Scientist: The target is a DUF4259 domain-containing protein.

Target sequence: MGSWSAKVFEDDSALDFLEEQLIPQADPRVVMREAFETALAADYLEYDAGQAVLASAAVIVAAKGGQPLDDDETEARIAWRERLAKLDFSSLVELGSKACLRVCGESSELRELWEDDEGLFTAWIRNVESLAEGLKHRRSDQ

Starting minibinder sequence: QSEYELPKEFLTRLTQYASEARPDEAERAFAEARRVLSPKYVSILEYMYRNHEGYYAALRAAQ

The predicted pose of the binder on its target:
């Protein structure tokens, strides 16, 4: 039942970022942009910074698609996601897509951890690429 | 770059145990990891192991 987006938040760093950096913001787009820009500027992309990119991308994709982030459907979480669905993410699409591809590129701690298993590495790469594509491929209701 | 060599050694073992459906060995590896790694790295290993286990379980079910 879980989507790739739901598996993103099984990671403690991504979940902490969601709960501590994104949810408390009236407008989380500033924090998302910072996560994307940090990743693109990094010579070596550390684990937490990589997870912040994936968390930010997953939130945007879920909000735009009307999809839950995880199996936790509290009224507060639904209201938060529905508020985000009303925001315009168009300025973050290309930046976020590039940041996601940076996460699965060289000099990335997340890539180094996943690449030890050839089969799972391929699946992980595909899932990160699907996040990047999901940022770009949206319904035209805005 | 990363000083992640020791956690990576545990990850390699855990990946193999996930692929071979050996949860008892995985539990022992986690017990070892908890003695020598910080809680942060144990959490990372748990996350990675769940993904590996789920992936291989789905792969087995598809056959």
């Amino acid at each position: 039942m879980g989507s790739w987006s739901a598996k993103v938040f099984e990671d403690d760093s991504a979940l902490d970022f969601l709960e501590e950096q994104l949810i408390p913001q009236a407008d989380p787009r500033v924090v998302m942009r910072e996560a994307f820009e940090t990743a693109l500027a990094a010579d070596y992309l550390e684990y937490d910074a990589g997870q912040a990119v994936l968390a930010s991308a997953a939130v945007i994709v879920a909000a735009k698609g009307g999809q839950p982030l995880d199996d936790d459907e509290t009224e507060a979480r639904i209201a938060w996601r529905e508020r985000l669905a009303k925001l315009d993410f168009s300025s973050l699409v290309e930046l976020g897509s590039k940041a996601c591809l940076r996460v699965c590129g060289e000099s990335s701690e997340l890539r180094e951890l996943w690449e030890d298993d050839e089969g799972l590495f391929t699946a992980w790469i595909r899932n990160v690429e699907s996040l990047a594509e999901g940022l770009k491929h949206r319904r035209s209701d805005q | 770059q990363s000083e992640y060599e020791l956690p990576k050694e545990f990850l390699t073992r855990l990946t193999q145990y996930a692929s071979e459906a050996r949860p008892d060995e995985a539990e022992r590896a986690f017990a070892e990891a908890r003695r020598v790694l910080s809680p942060k790295y144990v959490s990372i290993l748990e996350y990675m192991y769940r993904n590996h286990e789920g992936y291989y379980a789905a792969l087995r079910a598809a056959q």

Colleague: Every structure and binding outcome discussed here comes from computational prediction, not from measurement.

Scientist: The first step makes the binder mutations Ile44Trp and Asn51Asp, both in helix 3. What happens?

Colleague: Predicted affinity is lower than for the starting design, which remains the incumbent, our best so far. The pair adds a bulky ring and a negative charge, but neither design has a reliable placement on the target, so contacts cannot explain the loss.

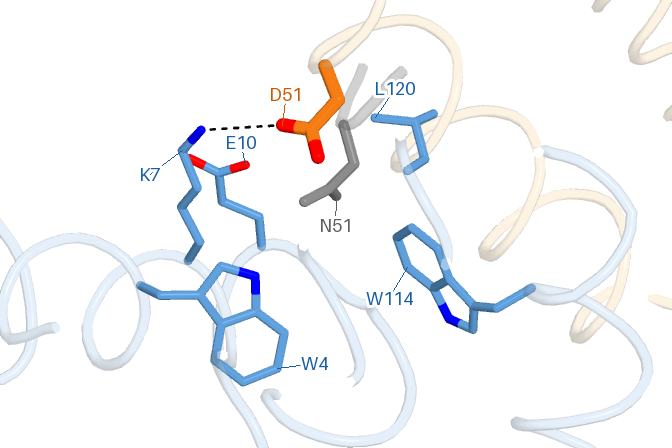
Asn51Asp, with the old side chain in gray, the new one in orange, and target residues including Trp4, Glu10 and Trp114 in blue. These views use one predicted model apiece and draw its polar contacts as dashes; only those that persist from model to model count as bonds in the text.

Scientist: What about Lys8Arg with Leu11Tyr, in helix 1?

Colleague: The predicted effect is negative. Position 8 keeps its charge and position 11 becomes aromatic, but the binding geometry stays uncertain.

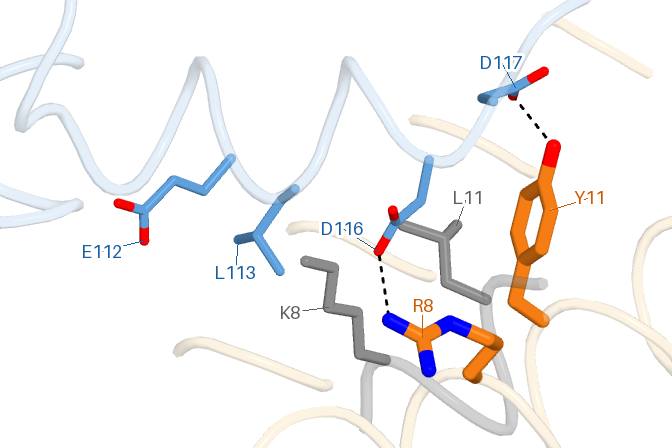
Lys8Arg and Leu11Tyr, with target Glu112, Leu113, Asp116 and Asp117.

Scientist: And Ile44Leu alone?

Colleague: It is expected to reduce affinity. Only the side chain's branching changes, so shape may matter here, though no dependable pose shows how.

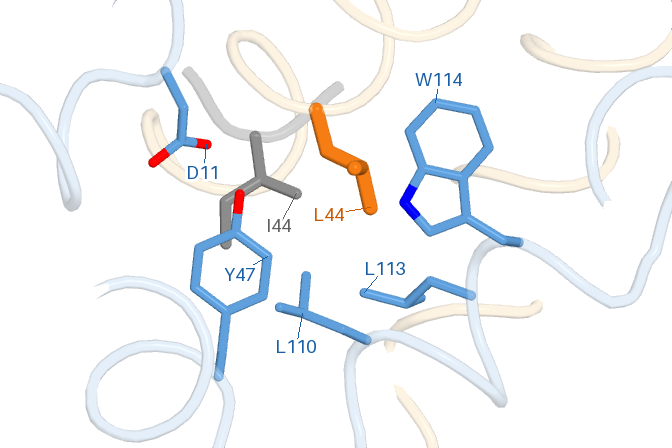
Ile44Leu, with target Tyr47, Leu113 and Trp114.

Scientist: What does Lys40Glu do in helix 3?

Colleague: Predicted affinity drops. The pose is unresolved, but exchanging a positive charge for a negative one may suit this acidic target poorly.

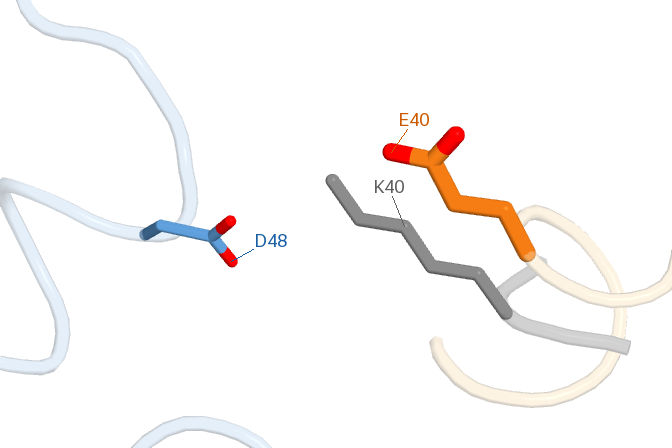
Lys40Glu, with target Asp48.

Scientist: Suppose Lys40Asn is paired with Ile44Trp?

Colleague: The predicted effect is again negative. A charge disappears and bulk increases, and without a trustworthy complex neither can be singled out.

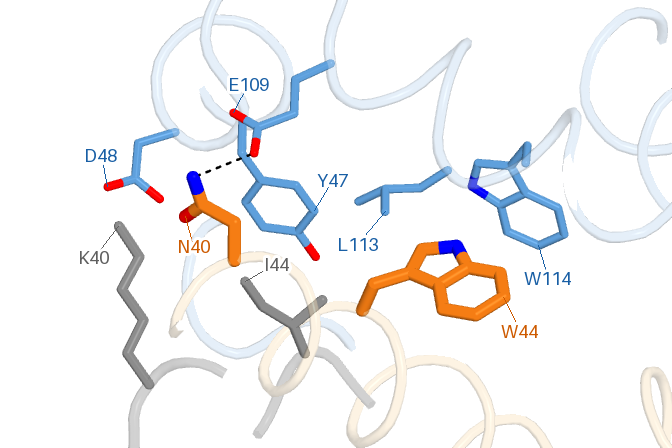
Lys40Asn and Ile44Trp, with target Tyr47, Asp48 and Leu113.

Scientist: Further along helix 3, how do Asn51Tyr and Tyr55Arg fare?

Colleague: They are expected to reduce affinity. One position gains an aromatic ring while the other trades its ring for a charge; their partners remain uncertain.

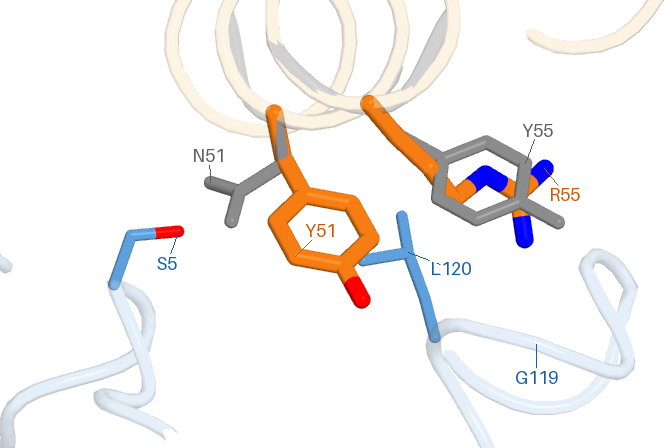
Asn51Tyr and Tyr55Arg, with target Ser5, Gly119 and Leu120 and the old binder laid onto the new pose.

Scientist: And Tyr47Phe, in the middle of that binder helix?

Colleague: Predicted affinity is about the same, so the incumbent stays. This variant, lacking only a hydroxyl, does adopt a defined pose, with its ring against target Glu10, Asp11 and Trp114.

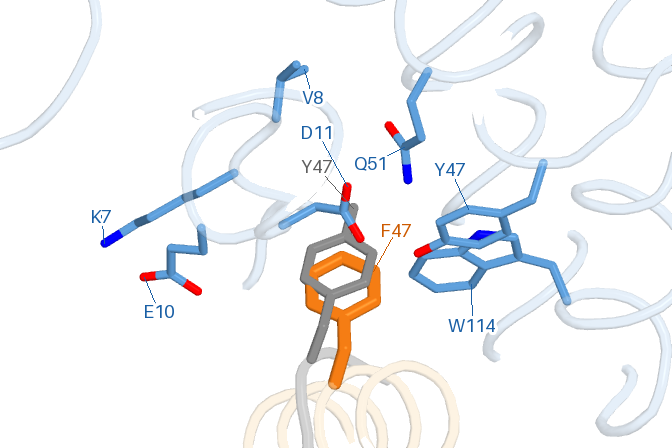
Tyr47Phe, with target Glu10, Asp11 and Trp114.

Scientist: What of Thr15Arg in helix 1 with His52Ser in helix 3?

Colleague: Predicted affinity is lower. The binder gains a long, positive side chain and loses a ring, with no settled interface to explain the result.

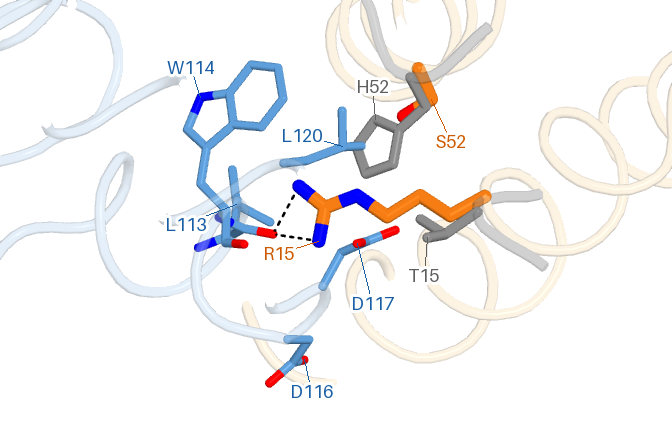
Thr15Arg and His52Ser, with target Trp114, Asp117 and Leu120.

Scientist: How about Tyr47Arg with Tyr55Phe?

Colleague: This step has a negative predicted effect. Losing the ring at position 47 could be responsible, but the mutations come together and the placement is doubtful.

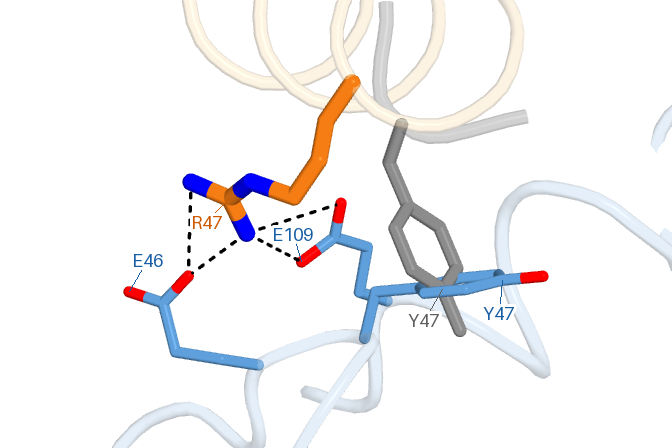
Tyr47Arg, with target Glu46, Tyr47 and Glu109 and the old binder laid onto the new pose.

Scientist: And Tyr47Lys with Met48Ile?

Colleague: They too are expected to reduce affinity. A charge again replaces the ring, while flexible methionine becomes a stiffer, branched residue. No reliable contacts emerge.

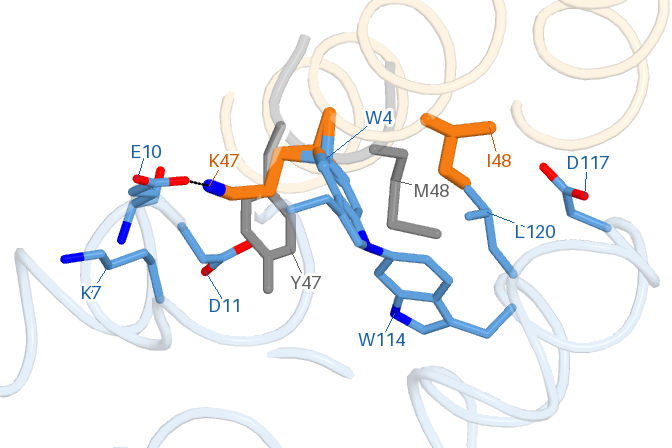
Tyr47Lys and Met48Ile, with target Glu10, Asp11 and Trp114.

Scientist: What follows from Leu11Lys and Ile44Val?

Colleague: Lower predicted affinity, leaving the starting design as the incumbent. Both make the binder less hydrophobic, which might cost packing, although the pose is too uncertain to tell.

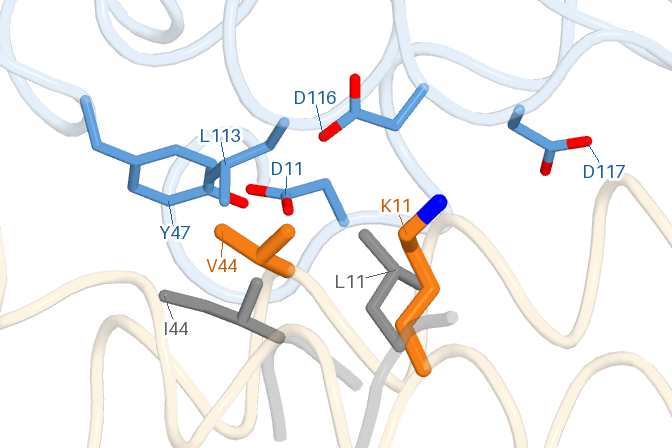
Leu11Lys and Ile44Val, with target Tyr47, Leu113 and Asp116.

Scientist: What does Gly54Arg do in helix 3?

Colleague: Predicted affinity is far higher, and this becomes the incumbent. The binder now has a defined pose, in which Arg54 forms a salt bridge with target Glu10. That pairing plausibly anchors it, and replacing flexible glycine may also steady the helix.

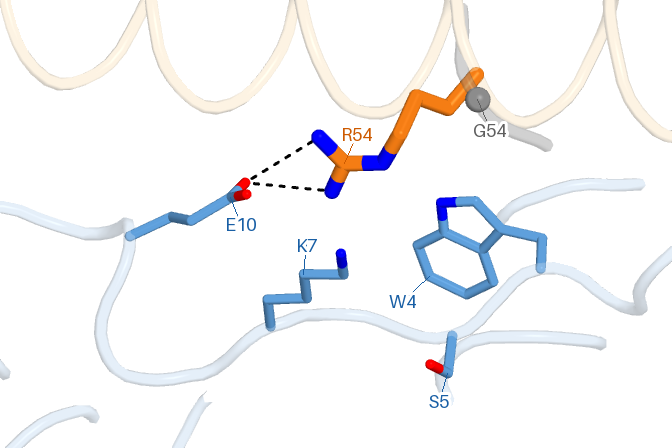
Gly54Arg, with target Trp4, Ser5, Lys7 and Glu10.

Scientist: From there, what about Arg54Gln with Ala58Lys?

Colleague: The predicted effect is negative, so Arg54 and Ala58 stay. The bridge to target Glu10 gives way to a hydrogen bond with target Lys7. Where Ala58 only grazes target Gly2 and Trp4, Lys58 brings a like charge near that same Lys7. Either change could hurt, and binder Leu11, Asn51 and Tyr55 also lose contacts.

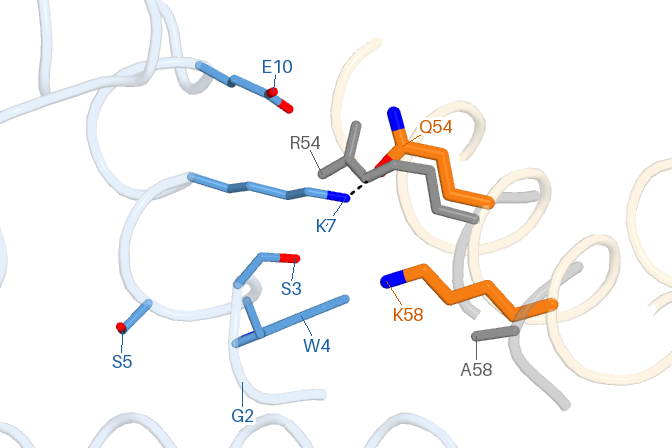
Arg54Gln and Ala58Lys, with target Trp4, Lys7 and Glu10.

Scientist: And Ser19Lys in helix 1 with Tyr55Phe in helix 3?

Colleague: They are expected to enhance affinity greatly, and both are carried forward. Ser19 has no lasting partner, whereas Lys19 reaches target Asp117 to form a salt bridge. Phe55 keeps the tyrosine's packing against target Trp4, Gly119 and Leu120, exchanging Ala123 for Met1. Binder Tyr56 also settles against Asp117, and Asn51 trades a hydrogen bond to target Trp4 for contact with Ala6. The new bridge is an appealing explanation, but neither mutation is isolated.

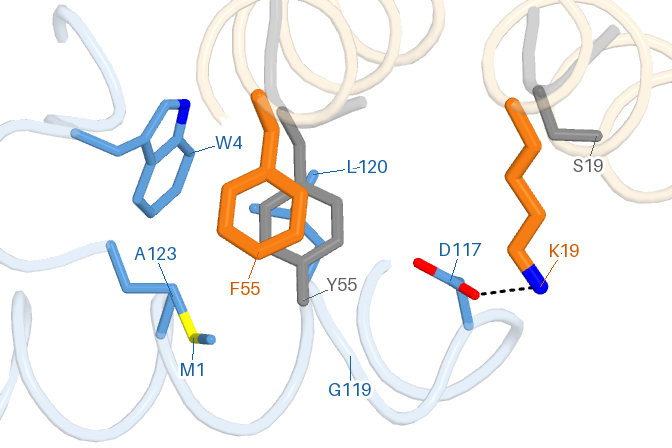
Ser19Lys and Tyr55Phe, with target Trp4, Asp117 and Leu120.

Scientist: How do Ser43Glu and Tyr47Arg fare, both in helix 3?

Colleague: Predicted affinity is far lower, and neither is kept. In the incumbent, Ser43 hydrogen-bonds to target Asp12, while binder Tyr47 bonds to the backbone of target Ala6 and rests against Glu10, Asp11 and Trp114. The variant no longer docks convincingly. Glutamate may be repelled by Asp12, and arginine may be a poor substitute for the ring.

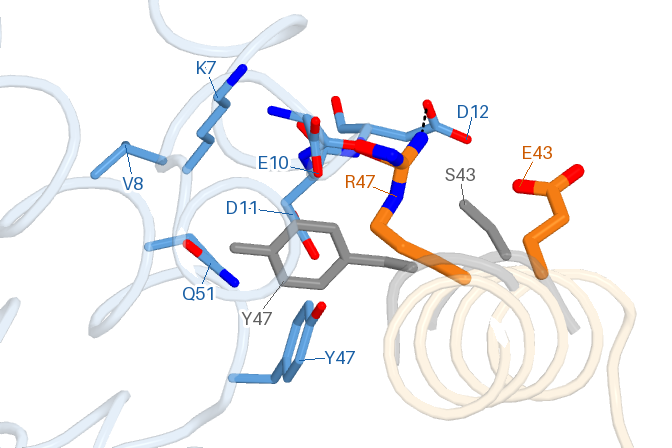
Ser43Glu and Tyr47Arg, with target Glu10, Asp11 and Asp12.

Scientist: What about Pro7Leu and Thr12Arg, in helix 1?

Colleague: The predicted effect is positive, giving a new incumbent. Pro7 makes no consistent contact, but Leu7 meets target Leu113, a natural hydrophobic match. Position 12 turns a hydrogen bond with target Asp116 into a salt bridge. Binder Tyr4, His52 and Phe55 gain packing against target Glu109, Trp114 and Ala123, respectively, while Leu11 leaves Asp116. Either mutation could contribute.

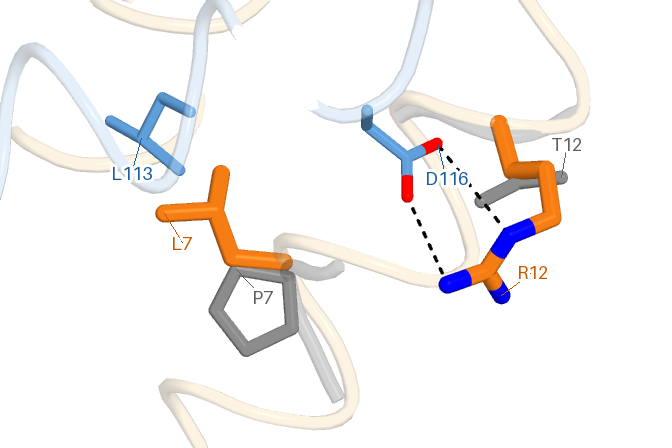
Pro7Leu and Thr12Arg, with target Leu113 and Asp116.

Scientist: And Met48His with His52Lys, in helix 3?

Colleague: They are expected to reduce affinity, so the incumbent stands. His48 touches target Leu113 and Trp114 as methionine does, but is more polar. Lys52 keeps target Leu120, loses Trp114 and bridges to Asp117, while binder Lys19 loses its own bridge there and Phe55 leaves target Ala123. The lysines may compete for one acid, sacrificing packing for little return.

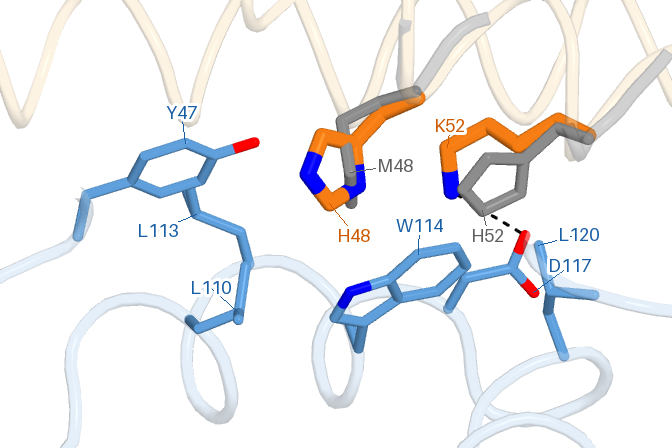
Met48His and His52Lys, with target Leu113, Trp114, Asp117 and Leu120.

Scientist: What if Tyr47Phe accompanies Phe55Tyr?

Colleague: Predicted affinity is essentially unchanged, and the pair is not kept. Both rings retain most of their packing. Binder positions 47 and 51 lose hydrogen bonds to the backbone of target Ala6, while Leu59 picks up target Met1. The rings seem to matter more than their hydroxyls, though opposing effects could cancel.

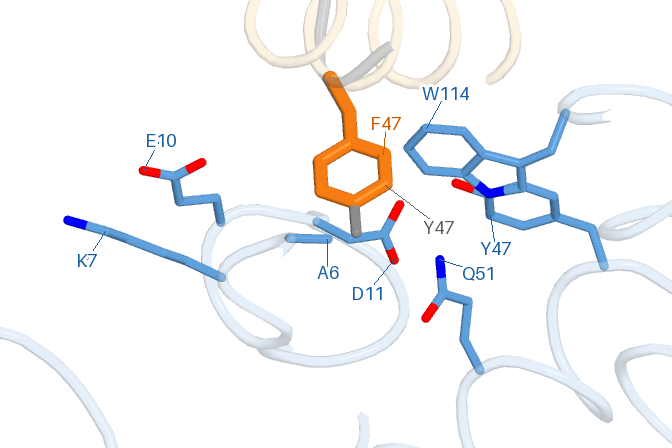
Tyr47Phe, with target Ala6, Glu10, Asp11 and Trp114.

Scientist: What does Arg12Glu do in helix 1?

Colleague: The predicted effect is about neutral, and Arg12 stays. The salt bridge with target Asp116 becomes a close approach of like charges, and binder Tyr47 and Asn51 lose contacts with target Ala6. The contacts do not explain this tolerance. It suggests the bridge is dispensable and Leu7 may matter more, though Pro7Leu never appears alone.

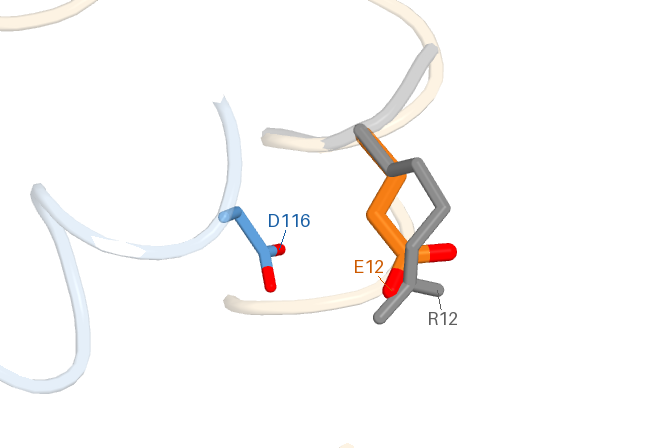
Arg12Glu, with target Asp116.

Scientist: Which design comes out best overall?

Colleague: The one carrying Pro7Leu, Thr12Arg, Ser19Lys, Gly54Arg and Tyr55Phe. Its predicted affinity is far higher than the starting design's, and its interface is modelled with confidence.

Final sequence: QSEYELLKEFLRRLTQYAKEARPDEAERAFAEARRVLSPKYVSILEYMYRNHERFYAALRAAQ

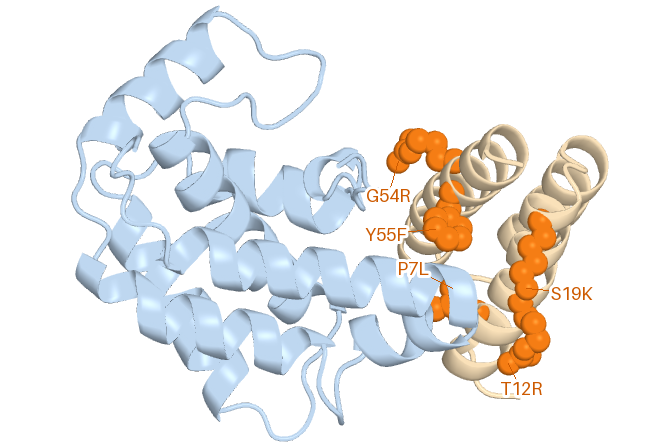
The whole final complex, with the target pale blue, the binder pale orange and side chains that differ from the start as orange spheres.

Scientist: So what does this target want from a binder?

Colleague: The predictions favor a hydrophobic and aromatic centre flanked by positive charges. On helix 3, binder Tyr47, Met48, Asn51 and His52 gather around target Trp114, Phe55 covers target Trp4 and Leu120, and Ile44 meets the target's own Tyr47. Positions 47 and 55 appear to accept tyrosine or phenylalanine. From helix 1, Tyr4, Leu7 and Leu11 lie against target Leu113.

Around that centre, binder Arg50 and Arg54 pair with target Glu10, Lys19 with Asp117, and Lys40 with Asp48, while small, polar Ser43 hydrogen-bonds to Asp12. Arginine at 54 has the clearest support from a single mutation, whereas position 12 tolerates either charge.

The predictions argue against glutamate at binder position 40 and against replacing Ile44, even with leucine. Less certainly, because these mutations come in pairs, they also disfavor a positive charge in place of the ring at 47, 52 or 55, glutamate at 43, and lysine at 58 beside target Lys7.